# Mutating a minibinder against a Streptomyces NUDIX hydrolase

The binder covers a patch near the C-terminal end of a NUDIX hydrolase from Streptomyces. Short helices there lead into a loop bearing a tryptophan and a proline, then a brief strand, presenting a mix of nonpolar side chains, acidic groups and exposed backbone. The binder is a helical miniprotein of 79 residues.

Target sequence: MHTTHVLPSAVDRRVYLLLLDDENRLMLCGGCCNGWTVPQVLLEPGVDFQEGAVRHLARRFRIENPRFGSVYGIHETSESDCWERGHHTVSRILIVRINAQEAASFRWMSGSHTMWGINQLTSRHQEISPEGVALLVSGYVEGWLPDGPVSFR

Starting binder: SSIKEFLEYLTKPIAVFLKEGPLKQLEKRGISEEKFEKFIEVLEIFYETIKQLIKKGADEEELKERFEKAKAELRKILQ

This is the structural model for those sequences.
Amino acid sequence: MHTTHVLPSAVDRRVYLLLLDDENRLMLCGGCCNGWTVPQVLLEPGVDFQEGAVRHLARRFRIENPRFGSVYGIHETSESDCWERGHHTVSRILIVRINAQEAASFRWMSGSHTMWGINQLTSRHQEISPEGVALLVSGYVEGWLPDGPVSFR
Amino acid sequence: SSIKEFLEYLTKPIAVFLKEGPLKQLEKRGISEEKFEKFIEVLEIFYETIKQLIKKGADEEELKERFEKAKAELRKILQ
Repeated sequence: MHTTHVLPSAVDRRVYLLLLDDENRLMLCGGCCNGWTVPQVLLEPGVDFQEGAVRHLARRFRIENPRFGSVYGIHETSESDCWERGHHTVSRILIVRINAQEAASFRWMSGSHTMWGINQLTSRHQEISPEGVALLVSGYVEGWLPDGPVSFR
Repeated sequence: SSIKEFLEYLTKPIAVFLKEGPLKQLEKRGISEEKFEKFIEVLEIFYETIKQLIKKGADEEELKERFEKAKAELRKILQ
């Protein structure tokens, strides 16, 4: 009966998308009050992380053949993030290489957006949510992270 | 701001690499368990070096130089 920290109805699965252009600049979305974030999608039950990412990229950004980076982030919160609900969140942070044509679609976005290079990402990393974005992008771009997952607690 | 604050952040999460899981994944990607263990050793030395440099009041240029050296060493292990 008391065997798990995860309840089926309280499990969120989320993908964050790091859209990285040919100049190694990351697309960031402006929030209302907390700095910058990246595109994200909450997955419906049963939808695989990559499948959900591919669908969201096609629907929202009209990117049909996404090129995923070999380094990605994983994050899991297993404790009660919200005591009234008992939430458990599992996230993947995926790097997507985009070309200039794909990047042009950003001008159709509602809300503010910007493109930051590695120097801005590292010097202003505290303004970016989720945590770890600057580490992932800089390590991937500069080639000092191994392929596969980087776990963030 | 800046590079110092980023390196302080970077040195806090190093333990998040998943030694058991990533080893199997790294074998599929062509990196050996020996190389991965060496990678982790270099990262741990870098972390301790950065922590000591920050304690001693090293300026941003010294921290950047040490980071570039660490990155070059890590890239060499991964090739």

All structures and outcomes here are computed predictions, and none comes from an assay. Each variant is made from, and compared with, the best design so far, called the parent. Residues numbered above 100 belong to the target, and the rest to the binder unless stated otherwise.

## Y9I

Tyr9, in the binder's first helix, rests against the target's His125 and Glu131 and hydrogen bonds to the Gly132 backbone. With isoleucine here, the variant is a far poorer predicted binder and is set aside. It cannot be placed reliably on the target, so its contacts are unknown. The starting design may depend on the tyrosine's reach or hydroxyl group.

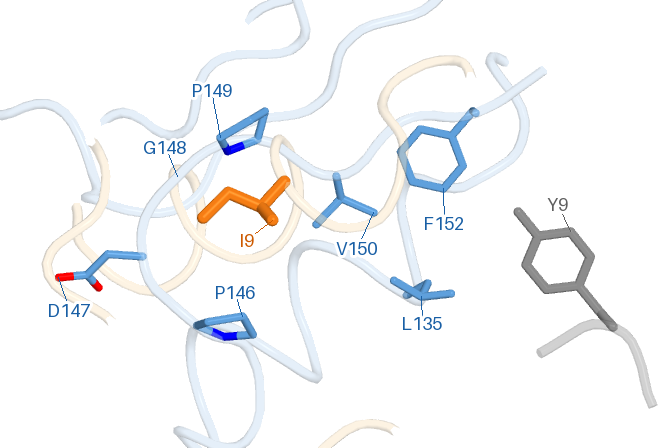
Y9I overlaid on the parent's pose near target Leu135 and Phe152, with the old side chain gray, the new one orange and target residues blue. In every panel, a dashed line is a polar contact in that particular model; only those that persist from model to model count as bonds in the text.

## F39Y

Phe39, in the third helix, lies against Trp144 and Pro146 in the target's loop. Tyrosine brings a predicted gain, and this variant becomes the parent. The ring still meets Pro146 and the residue now hydrogen bonds to the Trp144 backbone, although Gln25 leaves Pro149. The added hydroxyl probably pays off by finding a polar partner beside a nonpolar surface.

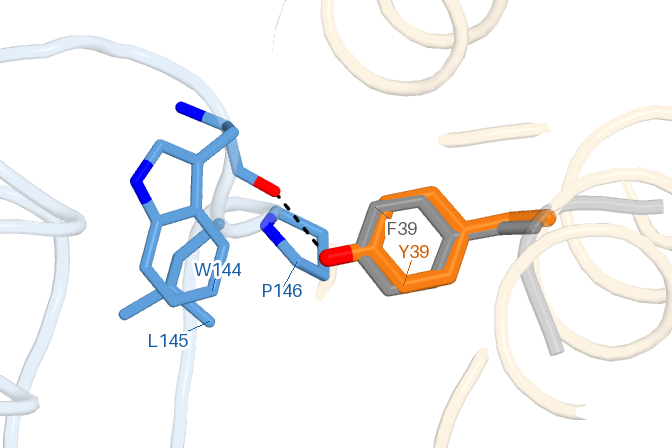
F39Y beside target Trp144, Leu145 and Pro146.

## K71M

Lys71, in the fourth helix, forms a salt bridge with Glu142 and lies along Trp144. Methionine is predicted to weaken binding. It keeps the tryptophan contact but cannot pair with the glutamate, while Phe6 loses Leu135 and Leu10 loses Trp144. A long nonpolar chain seems to do only part of lysine's job.

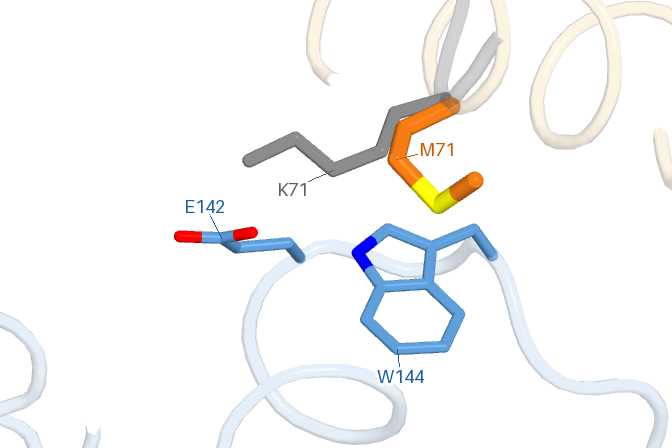
K71M with target Glu142 and Trp144.

## K71E

Glutamate reverses the charge of the same lysine, the partner of Glu142 and Trp144. The result is a large predicted loss, with no dependable binding pose. Repulsion from Glu142 would explain why this fares worse than neutral methionine, and Lys71 stays.

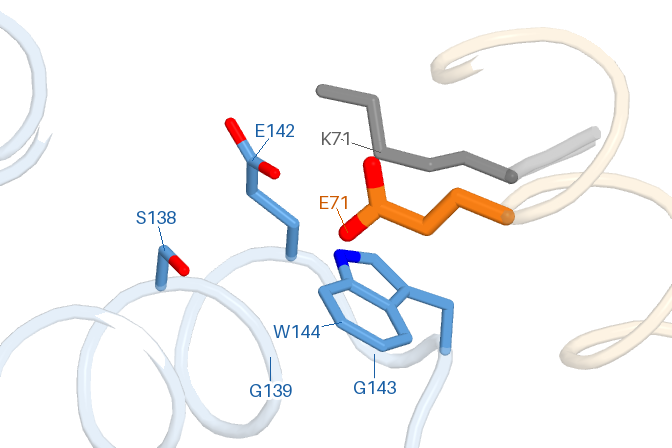
K71E superimposed on the parent's pose, near target Glu142 and Trp144.

## F6H

Phe6, in the first helix, nestles among the parent's target partners Thr122, His125, Ala134 and Leu135. The histidine variant underperforms in silico. Its smaller, more polar ring retains Thr122 and His125 but loses Ala134 and Leu135, suggesting that the nonpolar side of this site needs covering.

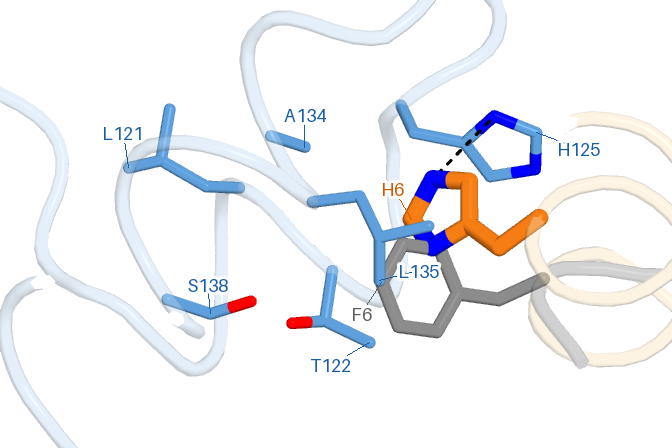
F6H among target Thr122, His125, Ala134 and Leu135.

## F6Q

Glutamine removes the ring from that same site between Thr122, His125, Ala134 and Leu135. This variant is expected to be a much weaker binder. Gln6 holds only His125, and Arg75 loses its hydrogen bond to the Glu142 backbone. A flexible amide appears to fill the site even less well than histidine, so Phe6 remains.

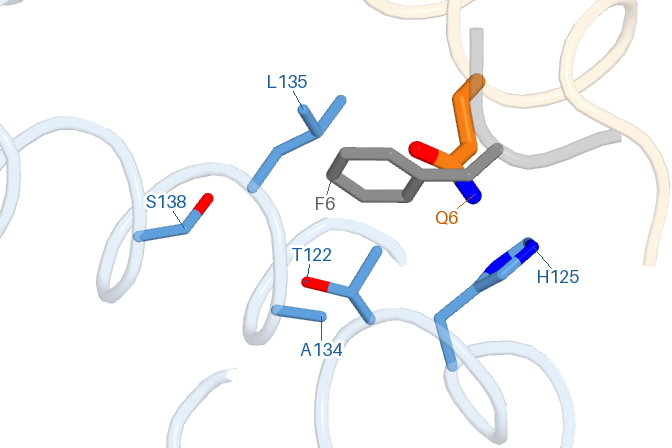
F6Q with target Thr122, His125, Ala134, Leu135 and Ser138.

## G21S

Gly21 sits in a binder loop and has no lasting contact with the target. Serine leaves predicted binding essentially unchanged and is not adopted. It merely grazes Pro149, probably too lightly to matter.

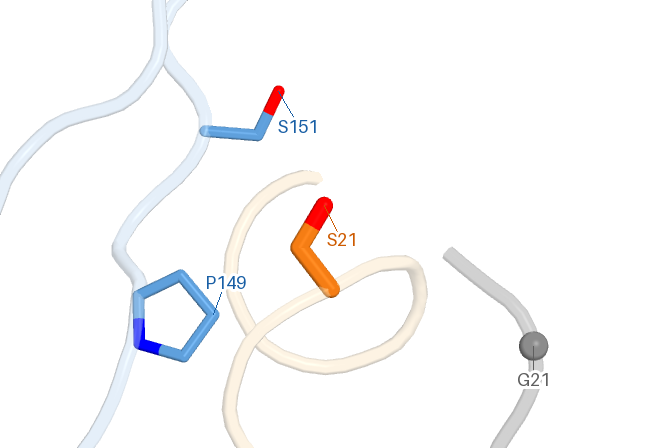
G21S near target Pro149 and Ser151, with the parent overlaid on the variant's pose.

## R29Q/R75K

Arg29, in the second helix, touches Asp147 and hydrogen bonds to the Pro149 backbone. Arg75, in the fourth, bonds to the Glu142 backbone and lies over Gly143 and Trp144. Changing them to glutamine and lysine gives a poorer predicted binder, so both arginines stay.

Gln29 bonds to the Asp147 backbone instead, while Lys75 keeps the packing without the hydrogen bond. Gln25 gains Pro149 and Leu26 gains Pro146, but Leu10 loses Trp144. Arginine's long reach toward backbone oxygens may matter at either position.

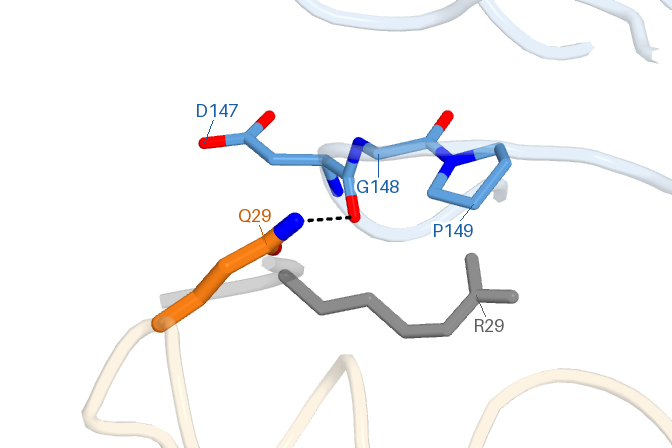
R29Q near target Asp147, Gly148 and Pro149, with the parent superimposed on the variant's pose.

## L74H

Leu74, in the fourth helix, presses on Trp144. Histidine produces a predicted loss and is dropped. It still touches the tryptophan, though Phe6 slips off Leu135. A polar ring may be a less suitable cover for the indole than leucine is.

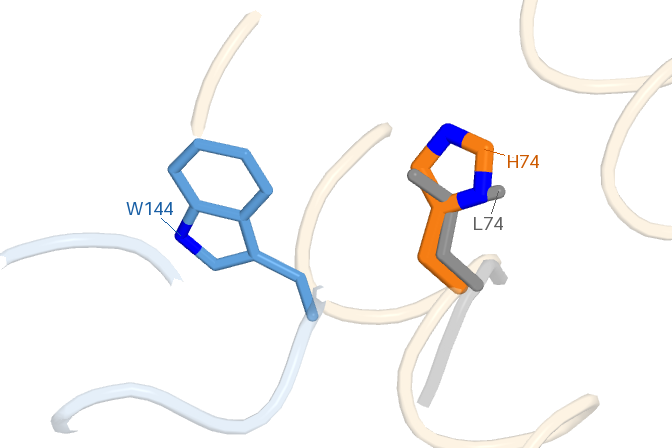
L74H against target Trp144.

## E5D

Glu5, in the first helix, hydrogen bonds to Gln126. Shortened to aspartate, it performs about as well in silico, and the parent is kept. Asp5 gives up that bond and only brushes His125, which suggests the bond contributes little.

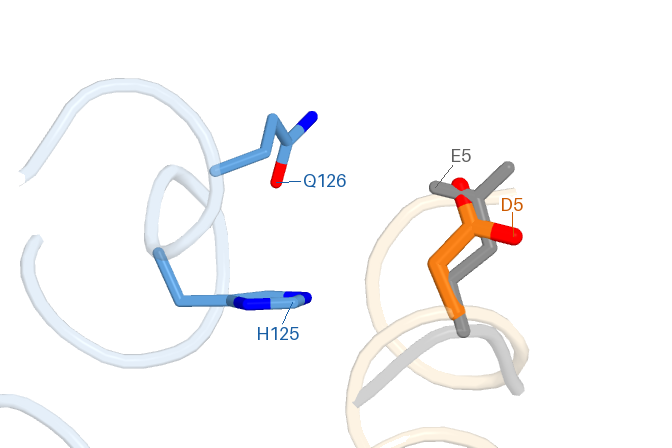
E5D near target His125 and Gln126.

## L10I/Y39V

Leu10, in the first helix, spans Leu135 and Trp144, while Tyr39 bonds to the Trp144 backbone and touches Pro146. Isoleucine and valine together yield neither a predicted gain nor a loss, and are not carried forward.

Ile10 keeps only Leu135, and Val39 has no stable partner. Phe6 also loses Ala134 and Leu135, and Arg29 loses Asp147. New hydrogen bonds from Ser1 to Ser123 and Gln126 might compensate, but the contacts do not fully explain the tie.

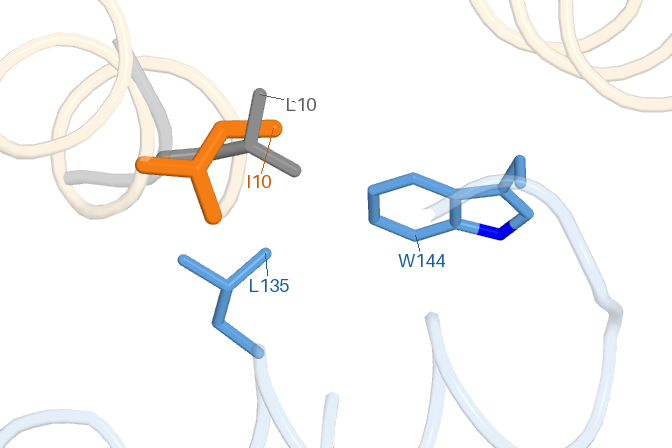
L10I with target Leu135 and Trp144.

## R29I/Y39K

Both mutations face the target's loop, where Arg29 meets Asp147 and the Pro149 backbone, and Tyr39 meets Pro146 and the Trp144 backbone. The pair is predicted to weaken binding greatly and is discarded.

The binder shifts, leaving Ile29 just skimming the target's Tyr72 and Pro149, and Lys39 on Pro146. Tyr9 gains Ala134 and Leu43 gains Pro146, but Phe6 loses Ala134 and Leu135, and Phe67 loses Trp144. Giving up the backbone bonds at both positions may unseat the binder, though neither mutation can be singled out.

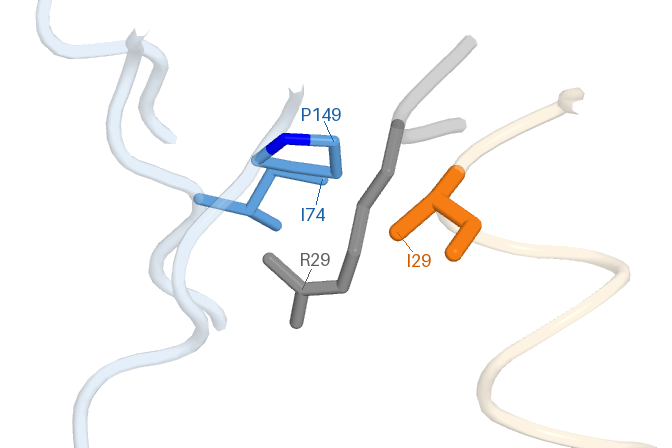
R29I near the target's Ile74 and Pro149, with the parent laid over the variant's pose.

## K12R/P13V

In the first helix, Lys12 makes no persistent target contact, and Pro13 touches Leu135 and Phe152. With arginine and valine, the variant outperforms its parent in silico and replaces it.

Val13 keeps the proline's partners, and Arg12 just reaches Glu131. Arg29 adds a bond to the Asp147 backbone, and Arg75 settles against Glu142. Replacing proline restores a backbone NH and may steady the helix, while arginine suits a nearby acid. Either or both could be responsible.

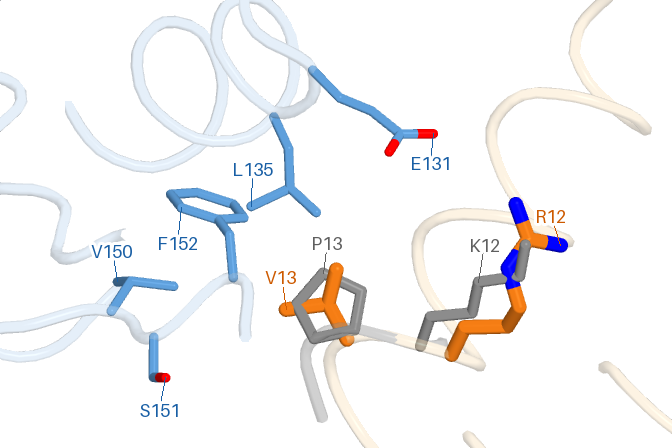
K12R/P13V near target Glu131, Leu135 and Phe152.

## F6Y

Tyrosine adds a hydroxyl to Phe6, which contacts Thr122, His125, Ala134 and Leu135, with a backbone hydrogen bond to His125. The variant is expected to be a weaker binder, and phenylalanine is retained.

Tyr6 bonds to Ser138 but loses Ala134, Leu135 and the backbone bond. Tyr9 trades packing on Gly132 for His125, Arg12 pairs with Glu131, and Leu10 leaves Trp144. As with histidine and glutamine, polarity seems to cost nonpolar packing here, even when it earns a hydrogen bond.

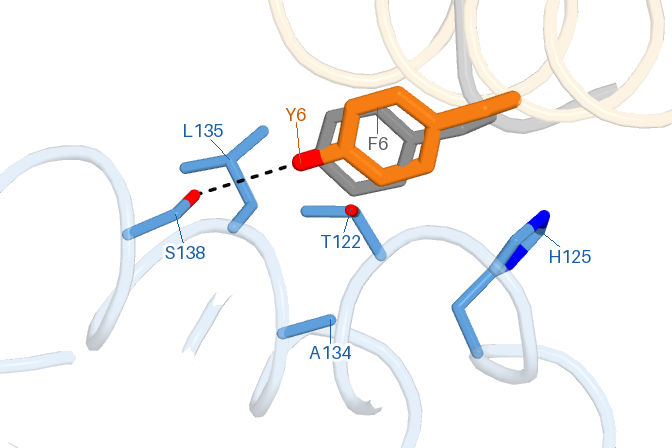
F6Y among target Thr122, His125, Ala134, Leu135 and Ser138.

## V13L/I54M

Val13 touches Leu135 and Phe152, whereas Ile54, in the third helix, has no regular target partner. Leucine and methionine together cause a large predicted loss and are left behind.

Leu13 keeps the same partners, and Met54 stays off the interface. Tyr9 gains His125, Val16 gains Arg153 and Arg12 pairs with Glu131, but Phe6 and Tyr9 lose Leu135, and Arg75 its packing on Glu142. Leucine may crowd its neighbors, or methionine may disturb the fold; the contacts leave this open.

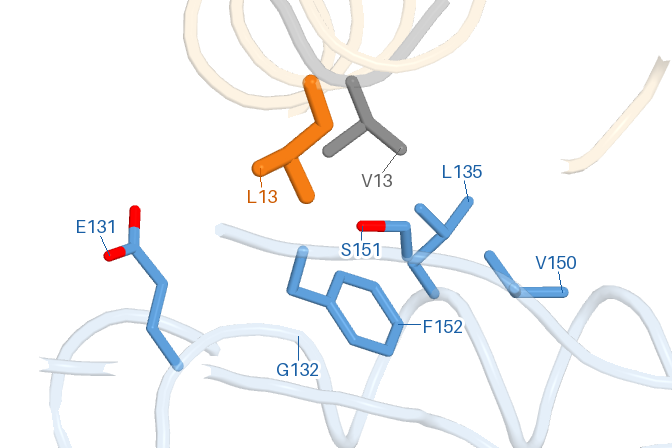
V13L near target Glu131, Leu135 and Phe152.

## K71N/L78F

Lys71 pairs with Glu142 and flanks Trp144, while Leu78, in the same helix, covers Trp144, Leu145 and Pro146. The asparagine and phenylalanine variant is a much poorer predicted binder, so the parent stands. No trustworthy pose emerges. Losing the charge fits the other results at position 71, although the bulkier Phe78 may also interfere.

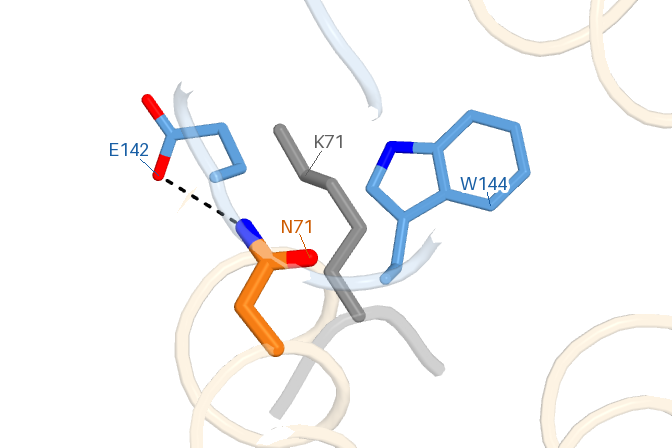
K71N with target Glu142 and Trp144.

## Y9I with Arg12, Val13 and Tyr39 present

In the current parent, Tyr9 touches Glu131, Gly132 and Leu135 and bonds to the Gly132 backbone. This time isoleucine is predicted to strengthen binding, and it is kept.

Ile9 touches only Glu131. Arg12 forms a salt bridge with that glutamate, Val16 meets Arg153 and Phe17 meets Pro146, while Val13 loses Leu135. The smaller side chain may let the helix resettle, now that other mutations help hold it. A mutation's value can evidently depend on its background.

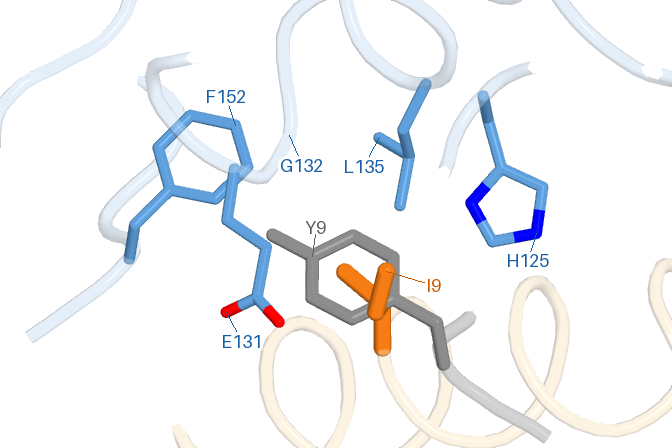
Y9I near target His125, Glu131, Gly132, Leu135 and Phe152.

## The final design and what the target favors

The best design carries Y9I/K12R/P13V/F39Y. It is a far better predicted binder than the start, with a confidently modelled interface.

Final binder: SSIKEFLEILTRVIAVFLKEGPLKQLEKRGISEEKFEKYIEVLEIFYETIKQLIKKGADEEELKERFEKAKAELRKILQ

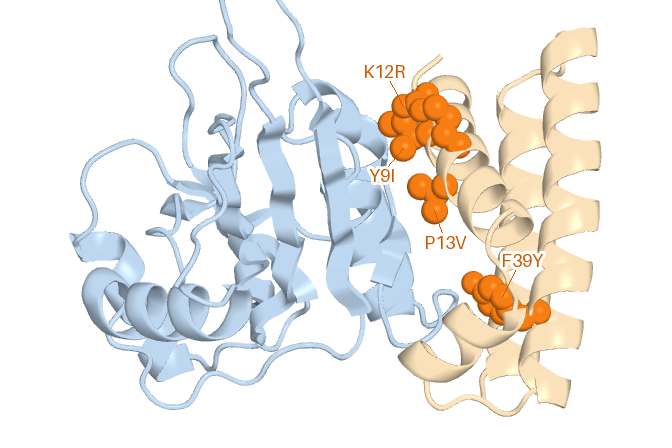
The final complex, with the target pale blue, the binder pale orange and the mutated side chains as orange spheres.

The predictions favor a nonpolar aromatic ring at binder position 6, set among the target's Thr122, His125, Ala134 and Leu135. They also favor a largely nonpolar enclosure for target Trp144, provided by Leu10, Phe67, Leu74 and Leu78, with Lys71 supplying a positive charge for Glu142.

Along the target's loop, they favor Tyr39 over phenylalanine for its backbone hydrogen bond, though valine is tolerated alongside L10I. Arg29 and Arg75 are best kept, on the evidence of paired mutations. Near Glu131 and Phe152, the preferred set is Ile9, Arg12 and Val13, with Ile9 helping only once the other retained mutations are present.

The modelled results argue against polar groups at position 6, histidine at 74, a neutral or especially an acidic residue at 71, and giving up the loop's backbone bonds from 29 and 39 together.